Student: The target is the bacterial nucleoside diphosphate kinase regulator, with this sequence: MKKDIDAKKIYITEDDMNRLEEVLAIAARNAKRDFKHLEGLTKELMKAEIVDSTEIPSNVITMNSRVLLNDLEQNVTKEYVVAYPGDANIEQNRVSVLSPLGTAMIGCRVGHILKVKTPTGERRLKVQKILYQPEKAGDYHL

The starting binder is: GISIEEFREILEEVFEQASNADEIIAAMKEKLKDRKMYKLFAVLFEIYLAELGGEEFTPDGFAEFVARVLRSRQ

Predicted starting complex, target first:
């Protein structure tokens, strides 16, 4: 992510943070490259505002949230789910939280513009709507 | 939070008490238990070990690694 006056301020539930720590530790032990990405995600999580799962605002992307993203260059809207690596599935638009897109999404609020670097260039994606947030639905056990 | 200087002092104590990575993680947990983010420092240590690729780790090396990560821009 970038910083400056548009620096991303993210919110993470305590439950998600605990599980993300486990996921990151496993990824780090198995890493053969991409250390900078893992460092970056860890740094962002260290700066996050930690919020109880029952108090997280309903407009924040949490783990397993289903979200509409609007690609501002192509003006195309697609639905994504932020998933843990074991549940990721590109065919179902379930993106791993460890992927560039999943990393950019986690903890962001509706209205944020995500900047994601891809092999073909930088994409700007607006968080248009959260269709399903487990915490708002009372699904604290996912 | 925690200053870089305070963190270095904690690392020096931890490395004096512990003889392997698991003990370092446990000691960091104890020294940082009043900070919400102790688990992420343990993650940073795992990343540091992976980047070293089997080379010996040192408290100065880890402290410099953490300082670099915290100062870096994304």
């Amino acid at each position: 992510m970038k910083k400056d006056i548009d620096a991303k301020k993210i919110y993470i539930t305590e439950d998600d943070m605990n599980r993300l720590e486990e996921v990151l530790a496993i990824a780090a032990r198995n890493a053969k490259r991409d250390f900078k990405h893992l460092e970056g995600l860890t740094k962002e999580l260290m700066k996050a505002e930690i919020v109880d799962s029952t108090e997280i605002p309903s407009n924040v992307i949490t783990m397993n949230s289903r979200v509409l993203l609007n690609d501002l260059e192509q003006n195309v809207t697609k639905e994504y789910v932020v998933a843990y690596p074991g549940d990721a599935n590109i065919e179902q638009n379930r993106v791993s939280v460890l992927s560039p897109l999943g990393t950019a999404m986690i903890g962001c609020r509706v209205g944020h513009i995500l900047k994601v670097k891809t092999p073909t260039g930088e994409r700007r994606l607006k968080v248009q709507k959260i269709l399903y947030q487990p915490e708002k639905a009372g699904d604290y056990h996912l | 939070g925690i200053s870089i200087e305070e963190f270095r002092e904690i690392l020096e104590e931890v490395f004096e008490q512990a003889s392997n990575a698991d003990e370092i993680i446990a000691a960091m947990k104890e020294k940082l238990k009043d900070r919400k983010m102790y688990k992420l420092f343990a993650v940073l240590f795992e990343i540091y070990l992976a980047e070293l690729g089997g080379e010996e780790f040192t408290p100065d090396g880890f402290a410099e690694f953490v300082a670099r990560v915290l100062r870096s821009r994304q």

Tutor: All the structures and binding outcomes here are computed, not measured.

Student: What happens when the binder's Phe41 goes to Tyr and Gln74 to Asn?

Tutor: Phe41, in helix 3, rests on target Met46, while Gln74, at the tail, grazes target Gly40, Lys43 and Glu44. The variant ranks higher and becomes the current lead. Tyr41 keeps the Met46 contact, Asn74 finds no lasting partner, and binder Leu70 loses a backbone hydrogen bond to target Lys43. These contacts don't explain the gain, and neither swap can be credited alone.

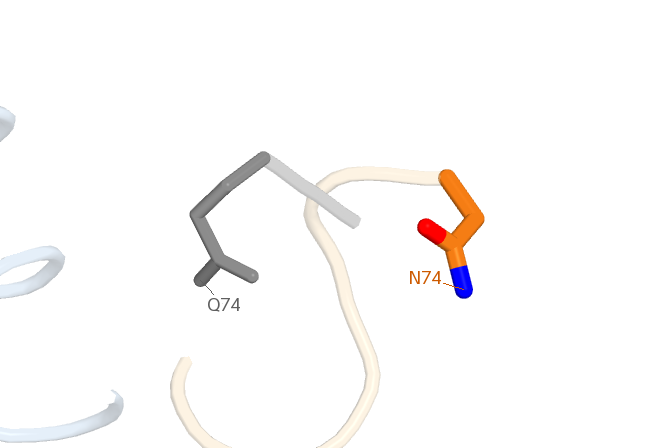
Gln74 to Asn, with the old binder overlaid on the new pose: old side chains are gray, new ones orange and target residues blue, though none is near enough to draw here. The close-ups each come from a single predicted structure, whose polar contacts are dashed; the description keeps to bonds found in a majority of the models.

Student: What about Phe65 to Tyr?

Tutor: Phe65, in helix 4, lies against target Glu39. The ranking is essentially unchanged, so Phe stays. Tyr adds a hydrogen bond to Glu39, but binder Arg68 loses its salt bridge to that residue, so the effects may cancel.

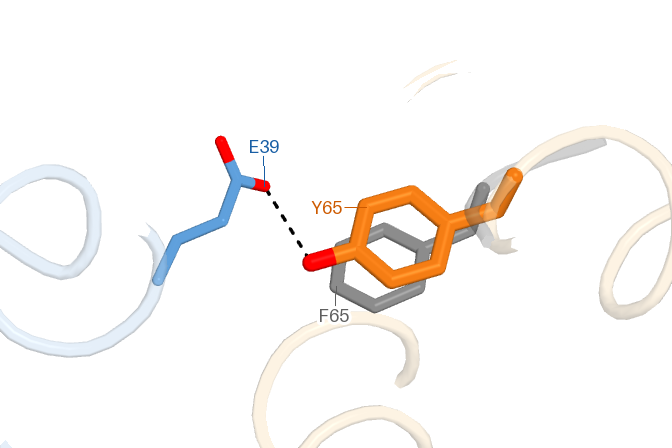
Phe65 to Tyr, beside target Glu39.

Student: Asn20 to Thr, together with Met37 to Glu?

Tutor: Both sit in loops. Asn20 has no regular target partner, while Met37 nestles among target Met17, Leu45, Met46, Ala48 and Ile50. The calculation shows no real preference, and the lead stands. Thr20 stays unengaged and Glu37 only brushes Met46, which suggests that Met37's hydrophobic contacts are dispensable.

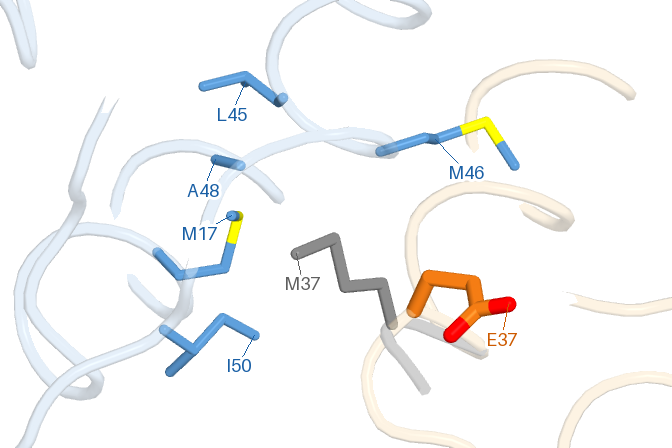
Met37 to Glu, with target Met17, Leu45, Met46, Ala48 and Ile50.

Student: And Val43 to Ser with Phe65 to Tyr?

Tutor: Val43, in helix 3, fits against target Glu21, Leu24, Ala25 and Thr42, and Phe65 against Glu39. This pair ranks far lower, with no reliable placement of the binder. Since Tyr65 alone is neutral, Ser43 is the likely cause: it is probably too small and polar for this largely nonpolar patch.

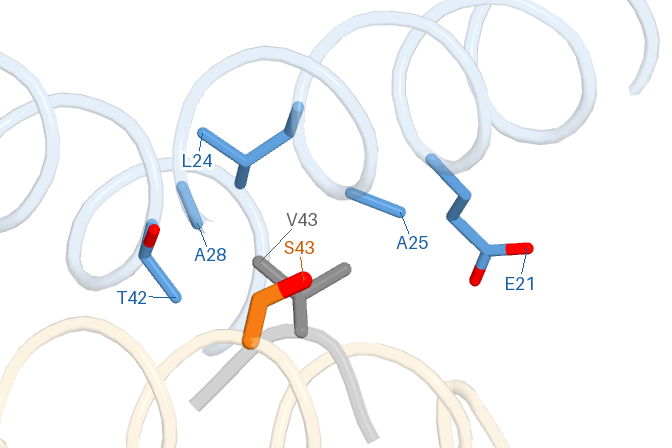
Val43 to Ser, with target Glu21, Leu24, Ala25, Ala28 and Thr42.

Student: How does Lys36 to His fare?

Tutor: This loop lysine just skims target Ala48. The variant ranks level with the lead and is not kept. His36 hydrogen-bonds to target Glu14 and Glu21 and meets Met17 and Ile50. However, binder Met37 loses those last two partners, and binder Glu46 its salt bridge to target Arg29, so it looks like an even trade.

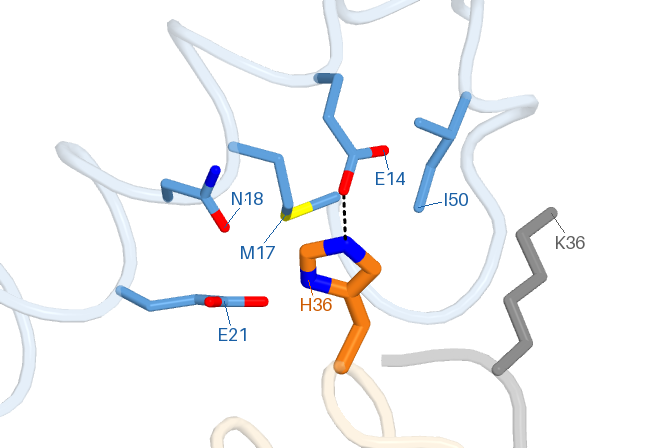
Lys36 to His, with the old binder overlaid on the new pose, near target Glu14, Met17, Glu21 and Ile50.

Student: Lys39 to Met, plus Phe65 to Gln?

Tutor: Binder Lys39, in helix 3, leans on target Glu21, and Phe65 on target Glu39. The calculation strongly disfavors the pair and yields no trustworthy complex. Losing a positive charge near Glu21 could matter, as could losing the ring, but the effects can't be separated.

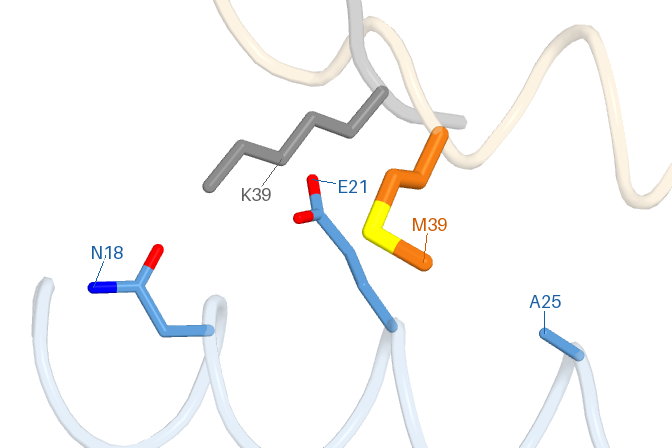
Lys39 to Met, with target Asn18, Glu21 and Ala25.

Student: What does Ile47 to Leu do?

Tutor: Ile47, in helix 3, touches target Leu38 and Glu39. Predicted binding hardly moves, so Ile remains. Leu keeps those partners and also reaches target Ala28 and Phe35. Either branched hydrophobic shape seems to fit.

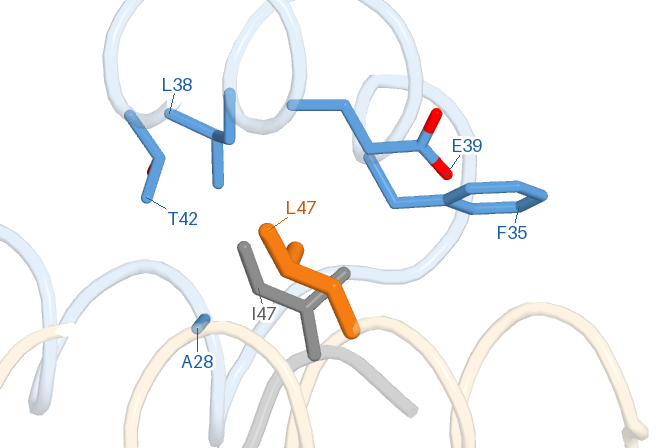
Ile47 to Leu, with target Ala28, Phe35, Leu38 and Glu39.

Student: Tyr41 to Gln alongside Phe65 to Thr?

Tutor: The rings cover target Met46 and Glu39, respectively. The variant ranks much lower, and its docking is too uncertain to read contacts from. Smaller polar side chains may give up needed packing surface, though either swap could be responsible.

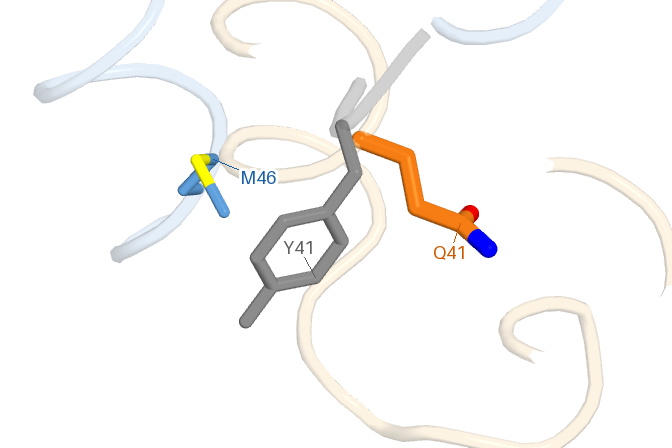
Tyr41 to Gln, with the variant overlaid on the earlier pose, beside target Met46.

Student: Suppose Lys39 goes to Glu and Glu51 to Met?

Tutor: Lys39 meets target Glu21. Glu51, also in helix 3, touches target Phe35 and sits near the like charge of target Glu39. The variant is predicted to bind far more weakly. The new residues still touch Glu21 and Phe35, but binder position 39 now puts an acid against an acid. That repulsion is a plausible cause, although Met51 may contribute.

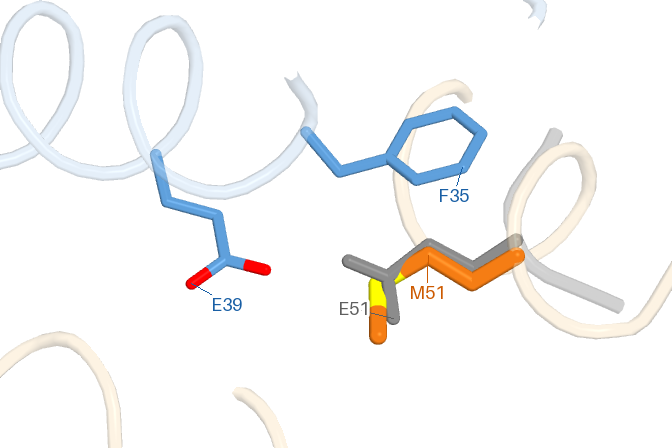
Glu51 to Met, with target Phe35 and Glu39.

Student: What of Leu40 to Lys?

Tutor: Leu40, in helix 3, is tucked against target Glu21, Thr42, Leu45 and Met46. This swap is heavily disfavored, leaving no dependable binding arrangement. Burying a charge against Leu45 and Met46 is probably too costly.

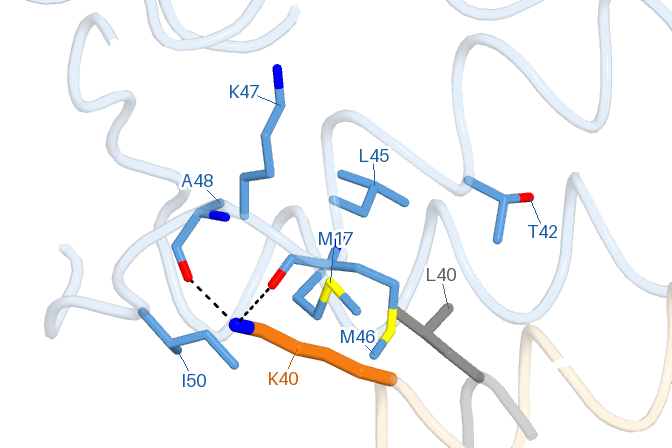
Leu40 to Lys, with target residues including Met17, Thr42, Leu45 and Met46.

Student: Lys36 to Met combined with Arg68 to Gln?

Tutor: Lys36 skims target Ala48. Arg68, in helix 4, forms a salt bridge with target Glu39 and lies near the target's own Lys36. The ranking falls sharply. Met36 reaches target Glu14 and Ile50, but Gln68 disengages, and binder Ile47, Glu51 and Phe65 lose contacts around target Phe35, Leu38 and Glu39. That wider loosening may matter more than the bridge, which the neutral Tyr65 variant also lacks.

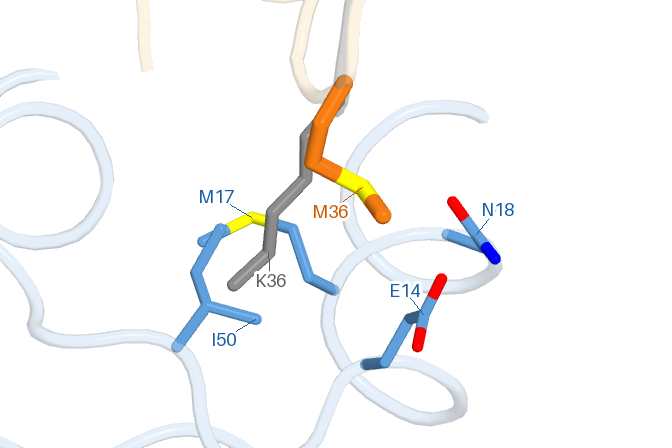
Lys36 to Met, with the old binder overlaid on the new pose, near target Glu14, Met17, Asn18 and Ile50.

Student: And Lys36 to Leu by itself?

Tutor: Again the lysine has only its faint contact with target Ala48. Leu ranks lower, although it gains a contact with target Ile50. Since His is tolerated, this position may prefer a polar side chain near the target's Glu14 and Glu21.

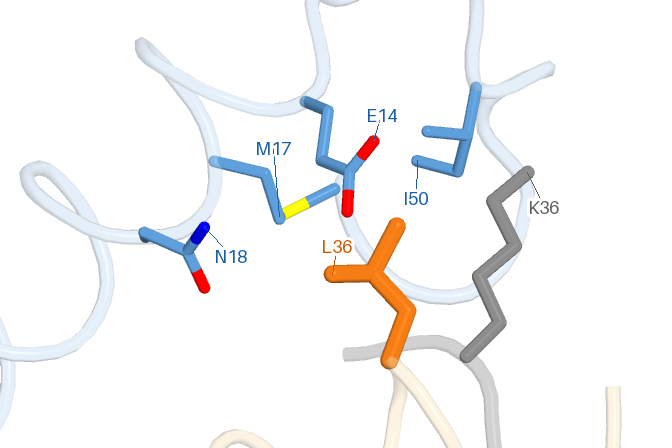
Lys36 to Leu, with the old binder overlaid on the new pose, near target Glu14, Met17, Asn18 and Ile50.

Student: How about Phe65 to Arg?

Tutor: The ring lies on target Glu39. With Arg, the binder is predicted to bind more weakly. It forms a salt bridge with Glu39, but binder Leu70 loses contact with target Met46. Charge pairing apparently doesn't replace the ring's packing.

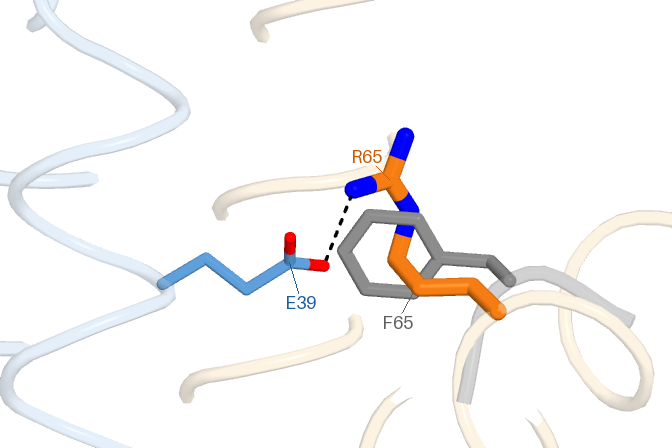
Phe65 to Arg, beside target Glu39.

Student: Arg73 to Gln?

Tutor: Arg73, in the tail, only grazes target Lys43. The two designs rank about equally, so Arg stays. Gln brushes target Lys47 instead, and the position seems too peripheral to matter much.

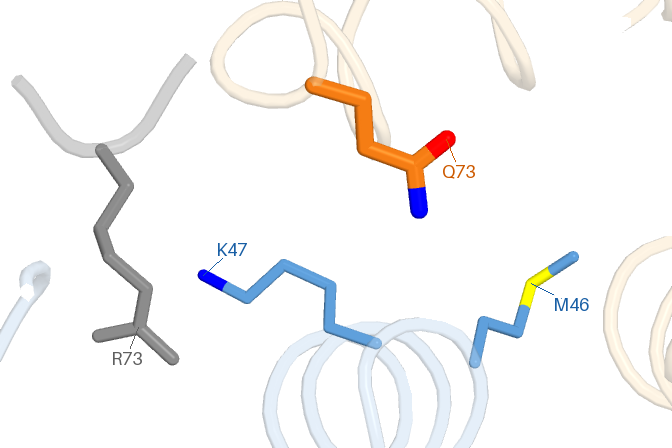
Arg73 to Gln, with the old binder overlaid on the new pose, near target Met46 and Lys47.

Student: What follows from Val69 to Gln?

Tutor: Val69, in helix 4, presses against target Glu39. The variant ranks far below the lead. Gln keeps that contact and adds a hydrogen bond, while binder Arg68 loses its bridge to Glu39. Tyr65 makes a similar trade harmlessly, so I suspect this spot needs a compact nonpolar side chain.

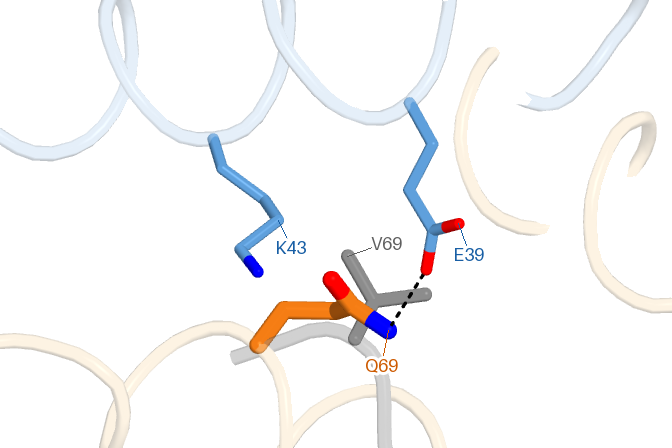
Val69 to Gln, with target Glu39 and Lys43.

Student: And Ala50 to Lys?

Tutor: Ala50, in helix 3, touches target Phe35. The calculation favors this swap, and the variant becomes the current lead. Lys keeps the Phe35 contact and hydrogen-bonds to the backbone of target Arg29 and Ala31, while binder Val69 gains target Lys43. The long side chain probably reaches carbonyls left free at the end of a target helix, a good setting for a positive charge.

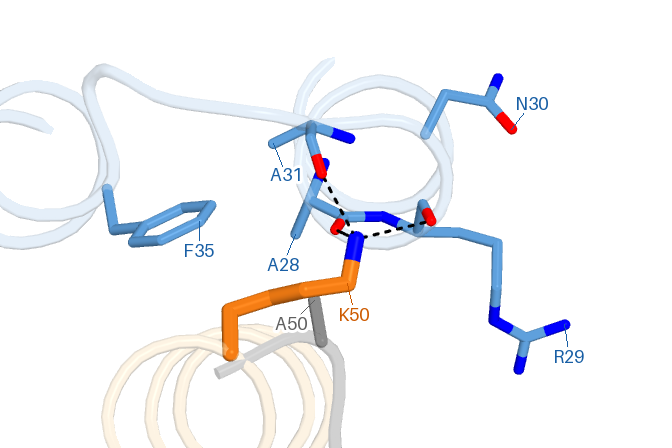
Ala50 to Lys, with target Ala28, Arg29, Asn30, Ala31 and Phe35.

Student: With Lys50 in place, what does Lys36 to His do?

Tutor: In this lead, binder Lys36 has no persistent target contact. The ranking holds steady, so Lys stays. His again bonds to target Glu14 and Glu21, and binder Arg35 engages target Glu14 and Asn18. But binder Met37 loses target Met17 and Ile50, and binder Asp22 its bridge to target Arg29, so gains and losses appear balanced.

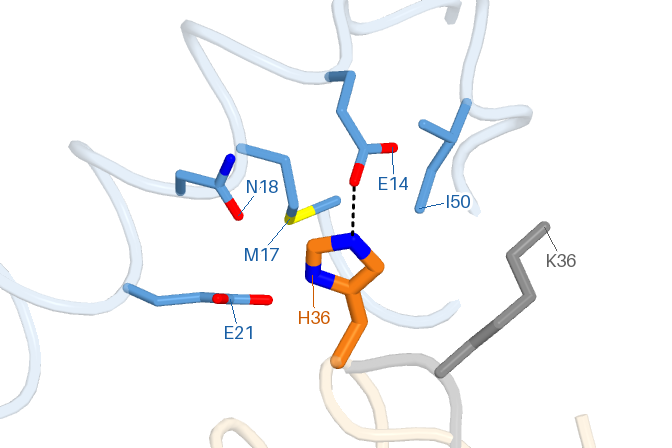
Lys36 to His, with target Glu14, Met17, Asn18, Glu21 and Ile50.

Student: And Phe65 to Tyr on this lead?

Tutor: Phe65 still rests on target Glu39. This variant is predicted to bind more tightly and takes the lead. Tyr keeps the packing and adds a hydrogen bond to Glu39, while binder Arg68 loses its bridge, as before. Lys50 may shift the balance, but the contacts don't show why the swap now helps.

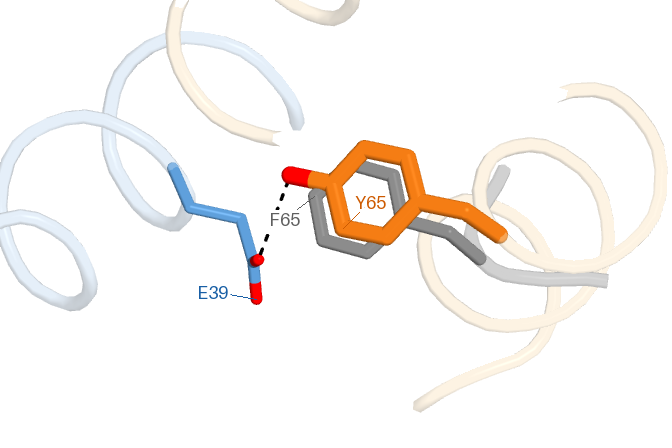
Phe65 to Tyr in the Lys50 design, beside target Glu39.

Student: Which design is best overall?

Tutor: That last variant, carrying Tyr41, Lys50, Tyr65 and Asn74. It ranks far above the start, with a confidently predicted interface in which Asn74 now hydrogen-bonds to target Lys43 and Glu44.

Its sequence is: GISIEEFREILEEVFEQASNADEIIAAMKEKLKDRKMYKLYAVLFEIYLKELGGEEFTPDGFAEYVARVLRSRN

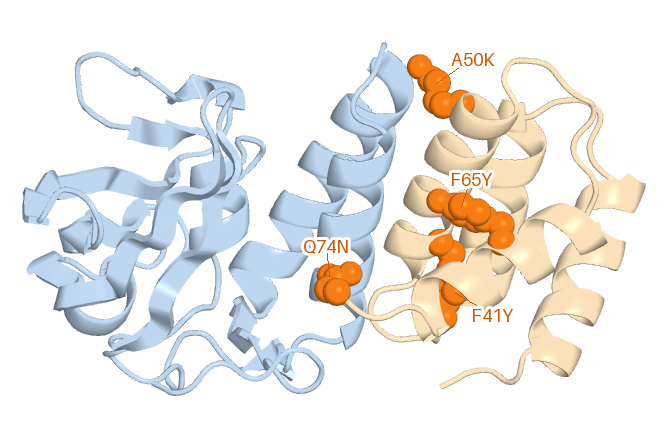
The final complex, with the target pale blue, the binder pale orange and the side chains changed from the start as orange spheres.

Student: So what does this target want from a binder?

Tutor: The predictions favor a hydrophobic face on helix 3: Leu40 against target Leu45 and Met46, Val43 against Leu24 and Ala25, and Ile or Leu at 47 against Phe35 and Leu38. Binder Leu44 and Tyr41 also cover target Met46, though neither is varied alone. At the edge, Lys50 is favored for reaching the target backbone at Arg29 and Ala31. On helix 4, the calculation prefers a compact Val69 and an aromatic ring at 65 over target Glu39, with Tyr best once Lys50 is present. Binder positions 20, 37 and 73 look tolerant.

The predictions argue against a charge at binder position 40, Gln at 69, Arg at 65, Leu at 36 and probably Ser at 43. Keeping Lys39 beside target Glu21 looks prudent, though that evidence comes from paired swaps. Here, added hydrogen bonds are favored only when the existing packing is preserved.